# Designing an antibody Fv against a Xanthomonadaceae HTH protein

The target is an HTH cro/C1-type domain-containing protein from Xanthomonadaceae.

Target sequence: MSDERQQFSQRLAEAMRTLGYEPRPAVLFRLFNAKYRGRSVSFQTTSRWLNGHSMPEQDKLQVLAALFGIEPQVLRFGKDSKHRVAETQAAWPSGTGARERQVIEAFLALPPKRRELVGELVKALSKT

Starting Fv, with VH and VL each numbered sequentially: VH: QVQLVQSGAEVKKPGSSVKVSCKASGGSLSELIVSWVRQAPGQGLEWMGGIDLPSRYINYAQKFQGRVTITADESSAYMELSSLRSEDTAVYYCATLDDEDESDGAHYWGQGTLVTVSS VL: DIQMTQSPSTLSASVGDRVTITCRASQNIFDLLAWYQQKPGKAPNLLIYKADLLETGVPSRFSGSGSGTEFTLTISSLQPDDLATYYCQQNTFSPTFGQGTKVEVK

In silico complex, binder last:
Amino acid sequence: MSDERQQFSQRLAEAMRTLGYEPRPAVLFRLFNAKYRGRSVSFQTTSRWLNGHSMPEQDKLQVLAALFGIEPQVLRFGKDSKHRVAETQAAWPSGTGARERQVIEAFLALPPKRRELVGELVKALSKT
Amino acid sequence: QVQLVQSGAEVKKPGSSVKVSCKASGGSLSELIVSWVRQAPGQGLEWMGGIDLPSRYINYAQKFQGRVTITADESSAYMELSSLRSEDTAVYYCATLDDEDESDGAHYWGQGTLVTVSS
Amino acid sequence: DIQMTQSPSTLSASVGDRVTITCRASQNIFDLLAWYQQKPGKAPNLLIYKADLLETGVPSRFSGSGSGTEFTLTISSLQPDDLATYYCQQNTFSPTFGQGTKVEVK
């Protein structure tokens, strides 16, 4: 089992936990296939991703990244201190204050159901 | 290509156990998924359980949970069924799926092992 | 468990007929449905995987379709070699088979 595949599996499991999902193959299987528009992956494929025995192809990696709110490059390769600094500076629009960043970070830390609820509230407040 | 050869037919008494083997030749099981499927006389196919060898994940059909044990080594897979009853009389198959992303069907099947449970 | 219901249970057809077998899942299985052919005294043989992908060496008169909960196996022109029992299998978390469809000659 390659170190790269094992590190990918750890990042995937961590991304799932961050959004309040158990990092179990059955959970990933249903989430992925509900979103992916190509041919479905097998249960064994999701098991192998989570146990470090395979890497997803690029189109599948992008779906995983979108599902769990993480950049595809970060999910695939992990963070790099050099790229991390550049990404942090580029990720925030000019004029975004520390208070606004804290609110956005708190929102992104919410479980998926709570993020959806907040999103609906923002839509409602944005009318008028 | 993988060929699967199963152990020979067995006659067993009620309450005993049977262990059926499935040997890979022309390849290794280490990258495969091995499933066990049985078929009682005149009946349909029934999935019993399987093992994903790369991850070592084992899944059993709920009907057989507690009575079936699936194990494997580099060249062989094994299925043990305990507390045998007459309704366990069936042909037992092993089958493999390869690790292709688009292949989720069992491409290779063993020849089957008849297990007869009688007094 | 996901229940798989095939219809019909038995089908009589003549050589050359178009034959259609359906398989319904009790819940969404996406496209993770395989079709097997079994002749008496033999192990099952894979025909179709992922609902509509033809296994290598299977004649092109076999085709599959469907997604979600309803699936169909079609034989465009039945041949004598196609007289067998056919099974669908869903391959999600805990695989299950349909009860089978026996295809017989009129």

All structures and effects on binding here are computed estimates, and none has been measured.

## Mutant 1: VH 54 and 55

VH Pro54→Glu with VH Ser55→Thr is favored by the calculation, and this mutant becomes the parent sequence. Both positions lie in CDR-H2. VH Glu54 rests against the target's Arg48 and His53 as proline did, although a backbone hydrogen bond to His53 disappears. VH Thr55 gives up serine's hydrogen bond to target Ser47 and contact with Asn51, turning to Arg48 and His53 as well. Covering these two side chains may matter more than the lost bonds, but neither substitution can be credited alone.

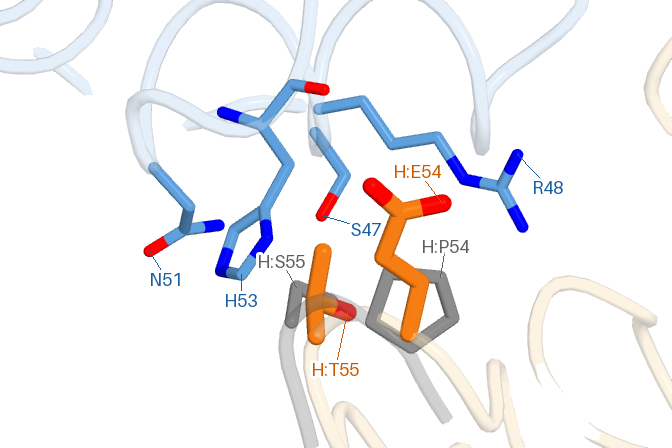
VH Pro54→Glu and Ser55→Thr near target Ser47, Arg48, Asn51 and His53, with old side chains gray, new ones orange and target residues blue. Dashes in these pictures mark polar contacts in a single prediction; a bond that most other predictions lack is treated as absent in the text.

## Mutant 2: VH 54

VH Glu54→Gln leaves the calculation essentially indifferent, so the parent sequence stays. Glutamine keeps both contacts and adds a hydrogen bond to target Arg48. Since a neutral amide does as well as a carboxylate, this position seems not to need a negative charge.

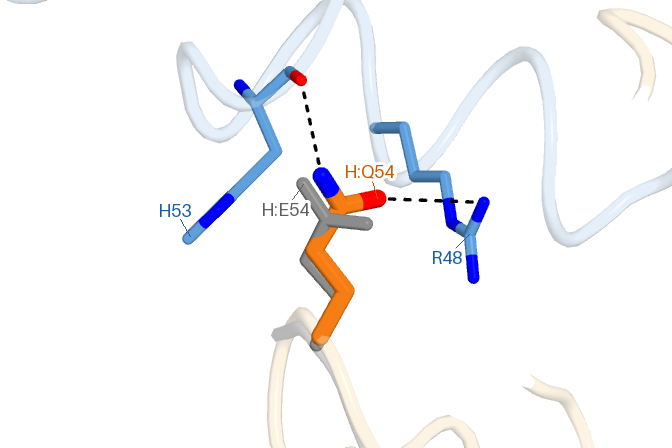
VH Glu54→Gln beside target Arg48 and His53.

## Mutant 3: VL 30, 32 and 53

The calculation strongly disfavors VL Phe30→Val, Leu32→Ile and Leu53→Lys together, and they are dropped. In the parent sequence, VL Phe30 and Leu32 of CDR-L1 both touch target Phe29, and also reach Asn33 and Ser40, respectively. VL Leu53 of CDR-L2 lies against target Arg39. The mutant cannot be placed reliably on the target, so its contacts are unknown. Plausibly, the β-branched residues fit poorly around Phe29, or lysine repels Arg39.

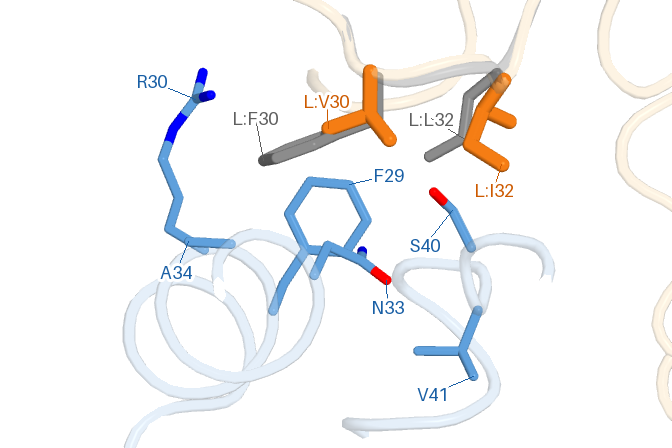
VL Phe30→Val and Leu32→Ile, laid onto the parent sequence's pose, near target Phe29, Asn33 and Ser40.

## Mutant 4: VH 32, 54 and 99

Combining VH Leu32→Arg, Glu54→Leu and Asp99→Glu gives a mutant that the calculation favors, and it takes over as the parent sequence. VH Leu54 presents a nonpolar surface to target Arg48 and His53, which could suit the arginine's methylenes and the histidine's ring. VH Arg32 in CDR-H1 makes no lasting contact, where leucine had grazed Arg48. VH Glu99 in CDR-H3 loses aspartate's salt bridge to that arginine. The contacts do not readily explain the gain.

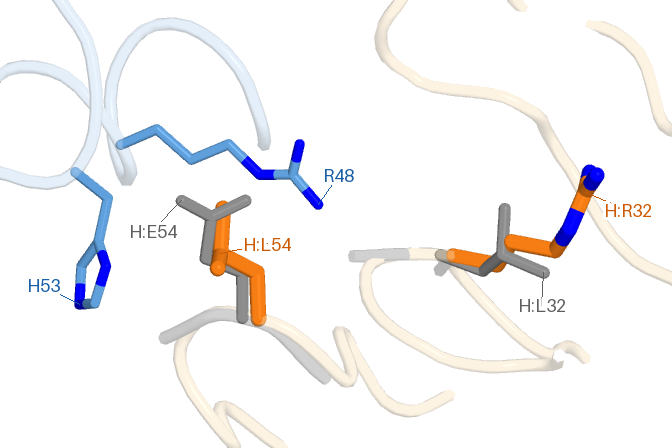
VH Glu54→Leu and Leu32→Arg with target Arg48 and His53.

## Mutant 5: VH 99, VL 30 and 93

VH Glu99→Asp, VL Phe30→Tyr and VL Phe93→Glu are jointly favored by the calculation, and all three enter the parent sequence. The restored VH Asp99 only brushes target Arg48. VL Tyr30 retains target Phe29 and Asn33 but loses Ala34, while VL Glu93 in CDR-L3 touches target Phe43 as phenylalanine did. These small shifts leave the source of the improvement unclear.

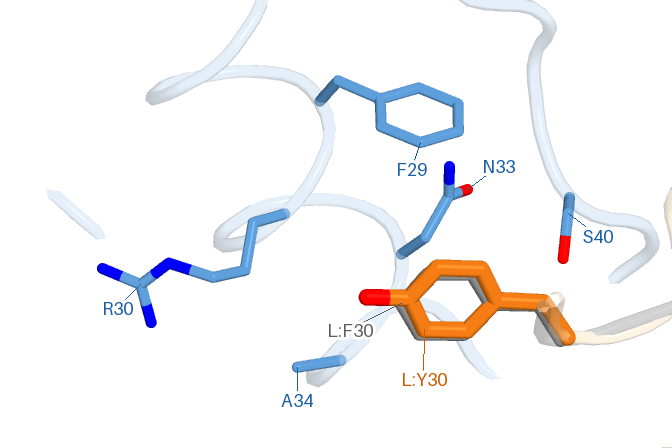
VL Phe30→Tyr near target Phe29, Asn33 and Ala34.

## Mutant 6: VL 30

The calculation favors the reversion VL Tyr30→Phe, which is carried forward. Without its hydroxyl, the ring sits against target Arg30 and Asn33 instead of Phe29 and Asn33. Its neighbors gain too: VL Asn28 forms a backbone hydrogen bond to target Arg30, and VL Glu93 makes a salt bridge to that arginine and reaches Phe29. Phenylalanine apparently lets both loops settle against this helix, suggesting that the previous mutant improved despite its tyrosine.

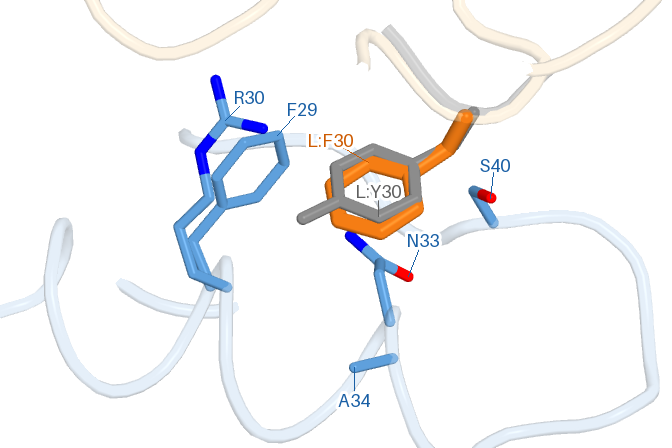
VL Tyr30→Phe near target Phe29, Arg30 and Asn33.

## Mutant 7: VL 31

VL Asp31→Asn is disfavored by the calculation and is not kept. Both residues hydrogen-bond to the backbone and side chain of target Ser40, though asparagine packs less closely. The likely cost is the lost charge, since a carboxylate is a stronger hydrogen-bond acceptor and complements nearby target Arg39.

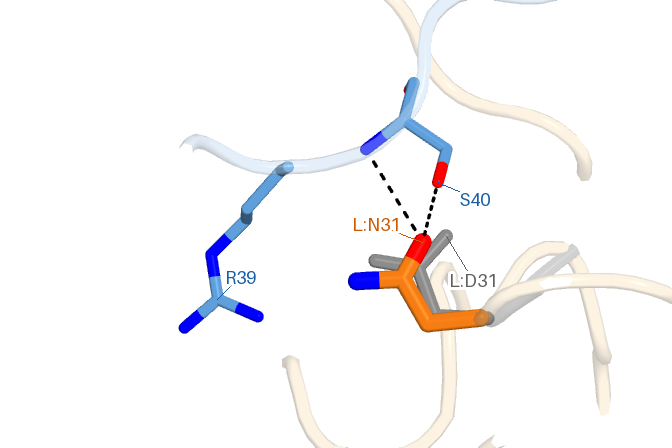
VL Asp31→Asn beside target Arg39 and Ser40.

## Mutant 8: VH 31 and 33, VL 52

With VH Glu31→Asp, VH Ile33→Thr and VL Asp52→Leu, the design is disfavored by the calculation, so the parent sequence stands. VH Asp31 preserves the backbone hydrogen bond to target Arg48. The smaller VH Thr33 only skims Arg48 and Gln44, the latter being isoleucine's packing partner. VL Leu52 cannot replace aspartate's salt bridge to target Arg39. Either loss could account for the decline.

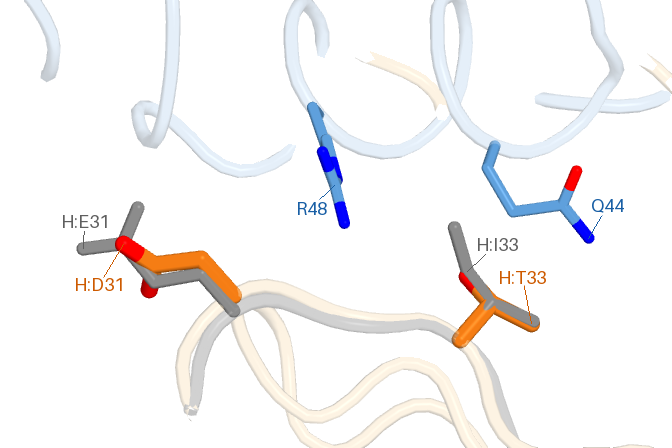
VH Glu31→Asp and Ile33→Thr near target Gln44 and Arg48.

## Mutant 9: VH 32 and 101, VL 93

The calculation disfavors VH Arg32→Ala, VH Asp101→Glu and VL Glu93→Leu as a set, and none is retained. VL Leu93 still touches target Ala26, Phe29 and Phe43, but the salt bridge to Arg30 is gone, along with that arginine's contacts to VL Asn28 and Phe30. VH Glu101 gains a salt bridge to target Lys60 while approaching the like charge of Glu57. VH position 32 remains peripheral. Releasing target Arg30 is a plausible cause, though it is not isolated.

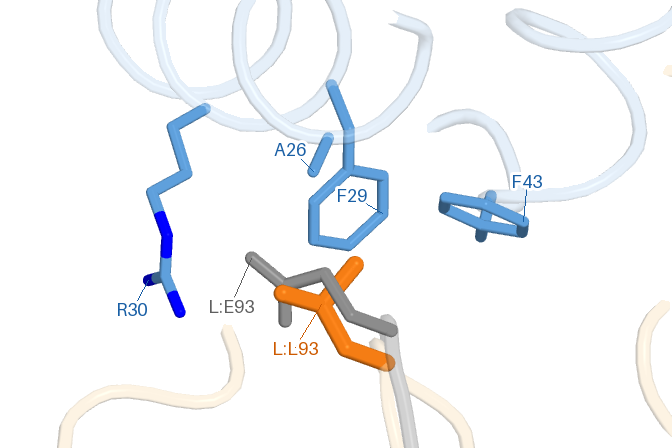
VL Glu93→Leu among target Ala26, Phe29, Arg30 and Phe43.

## Mutant 10: VH 54 and 57, VL 30

VH Leu54→Gln, VH Tyr57→Glu and VL Phe30→Leu are heavily disfavored by the calculation, leaving the parent sequence unchanged. VH Gln54 adds hydrogen bonds to target Arg48 and the His53 backbone. VH Glu57 trades tyrosine's contact with target Phe43 for a hydrogen bond to Ser47. VL Leu30 shifts from target Arg30 toward Ser40, and VL Glu93 loses Phe29. The new hydrogen bonds seem poor compensation for removing two aromatic rings.

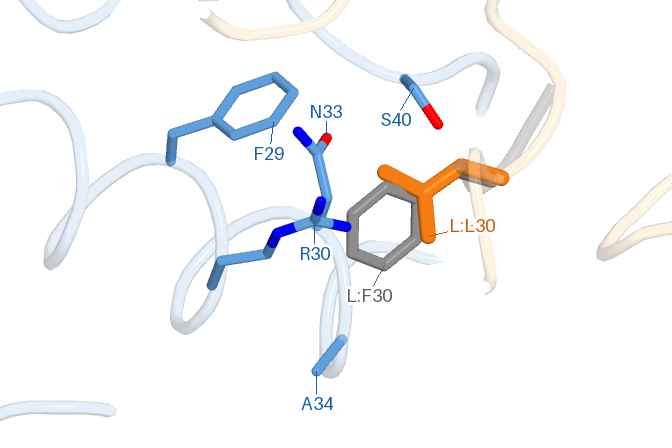
VL Phe30→Leu near target Phe29, Arg30, Asn33 and Ser40.

## Mutant 11: VH 52 and 101, VL 32

The mutant carrying VH Asp52→Ser, VH Asp101→Phe and VL Leu32→Ile is sharply disfavored by the calculation and is discarded. VH Ser52 loses the salt bridge to target Arg48, and the backbone bond from VH Glu31 goes with it. VH Phe101 finds no stable partner where aspartate made glancing contacts. VL Ile32 keeps target Phe29 and Ser40 but misses Val41, and VL Glu93 also loses Phe29. Leaving Arg48 without its counter-charge probably hurts, although VL Leu32→Ile has now appeared in two large declines.

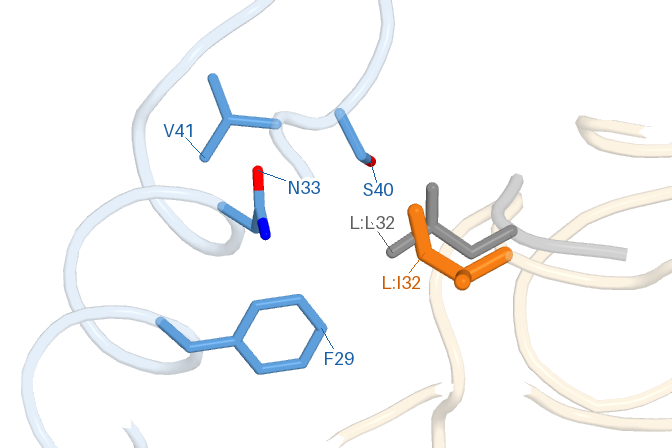
VL Leu32→Ile near target Phe29, Ser40 and Val41.

## Mutant 12: VH 33, VL 32

Pairing VH Ile33→Leu with VL Leu32→Tyr is strongly disfavored by the calculation, and neither is adopted. VH Leu33 maintains the contact with target Gln44. The bulkier VL Tyr32 leaves target Phe29 and lies along Ser40, Val41 and Ser42, hydrogen-bonding to the Ser42 backbone. Meanwhile VL Asp31 loses its bond to the Ser40 backbone, VL Lys50 its packing with Arg39, and VL Glu93 its contact with Phe29. This spreading disruption suggests that tyrosine fits the space badly.

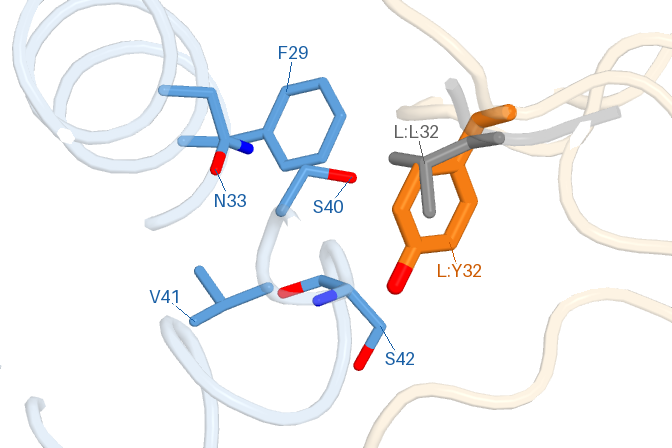
VL Leu32→Tyr near target Phe29, Ser40, Val41 and Ser42.

## Mutant 13: VH 33 and 99, VL 53

The calculation disfavors the combination of VH Ile33→Asp, VH Asp99→Gln and VL Leu53→Tyr, so it is set aside. VH Asp33 still touches target Gln44, but places a charge where a hydrocarbon sat. VH Gln99 loses a faint contact with target Arg48. VL Tyr53 adds a hydrogen bond to target Arg39, and VL Asp31 gains a salt bridge there while losing its bond to the Ser40 backbone. The cost of stripping water from VH Asp33 may outweigh these gains.

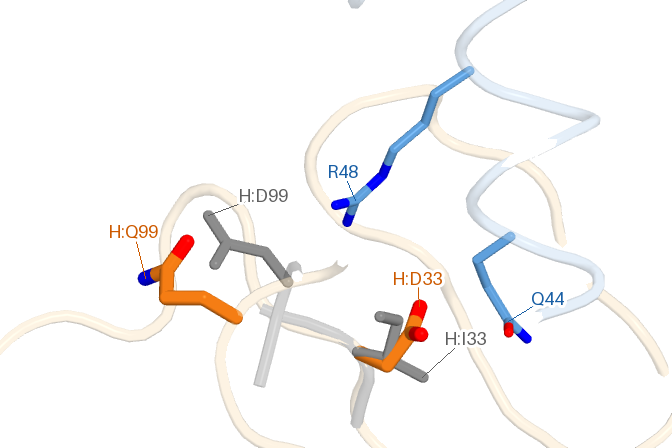
VH Ile33→Asp and Asp99→Gln near target Gln44 and Arg48, with the parent sequence laid onto the mutant's pose.

## Mutant 14: VH 54

VH Leu54→Ile is neither favored nor disfavored by the calculation, and leucine stays. Isoleucine covers the same target residues, Arg48 and His53. VH Asp52 picks up a contact with Gln44, while VH Glu31 loses its backbone bond to Arg48. Position 54 appears tolerant of either branching pattern.

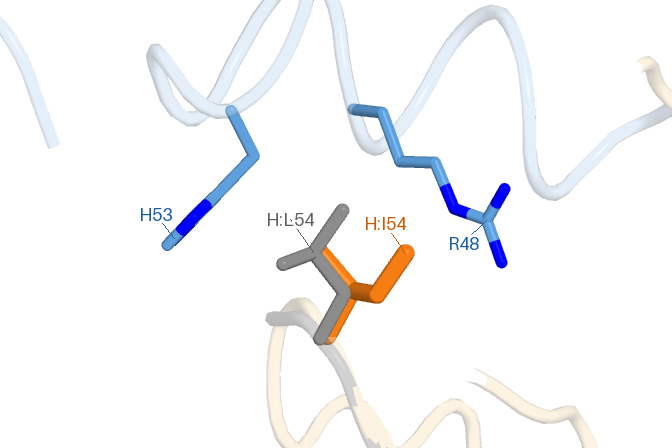
VH Leu54→Ile beside target Arg48 and His53.

## What the target wants

Mutant 6 is the best design overall, strongly favored over the start and with a confidently predicted interface. Its net substitutions are VH Leu32→Arg, Pro54→Leu and Ser55→Thr, and VL Phe93→Glu.

Final Fv: VH: QVQLVQSGAEVKKPGSSVKVSCKASGGSLSERIVSWVRQAPGQGLEWMGGIDLLTRYINYAQKFQGRVTITADESSAYMELSSLRSEDTAVYYCATLDDEDESDGAHYWGQGTLVTVSS VL: DIQMTQSPSTLSASVGDRVTITCRASQNIFDLLAWYQQKPGKAPNLLIYKADLLETGVPSRFSGSGSGTEFTLTISSLQPDDLATYYCQQNTESPTFGQGTKVEVK

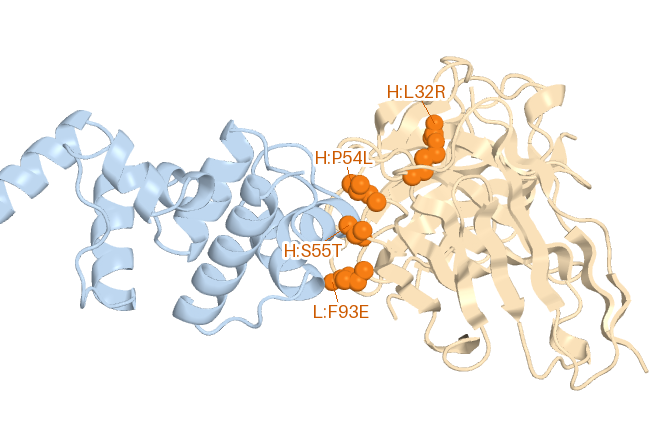
The final complex, with the target pale blue, the Fv pale orange and side chains that differ from the start shown as orange spheres.

The predictions favor an acidic partner for each of three target arginines: VH Asp52 for Arg48, VL Asp52 for Arg39 and VL Glu93 for Arg30. Around these salt bridges they favor close packing, with VH Leu54 or Ile54 and Thr55 over Arg48 and His53, VH Ile33 against Gln44, VH Tyr57 against Phe43, and VL Leu32 among Phe29, Ser40 and Val41.

Single substitutions give the clearest preferences: phenylalanine over tyrosine at VL 30, beside target Arg30 and Asn33, and aspartate over asparagine at VL 31, facing target Ser40. The remaining advice is more tentative because it comes from combined changes. The predictions argue against removing the acidic partners, putting a polar residue at VH 33, reshaping VL Leu32, or giving up aromatic packing for extra hydrogen bonds.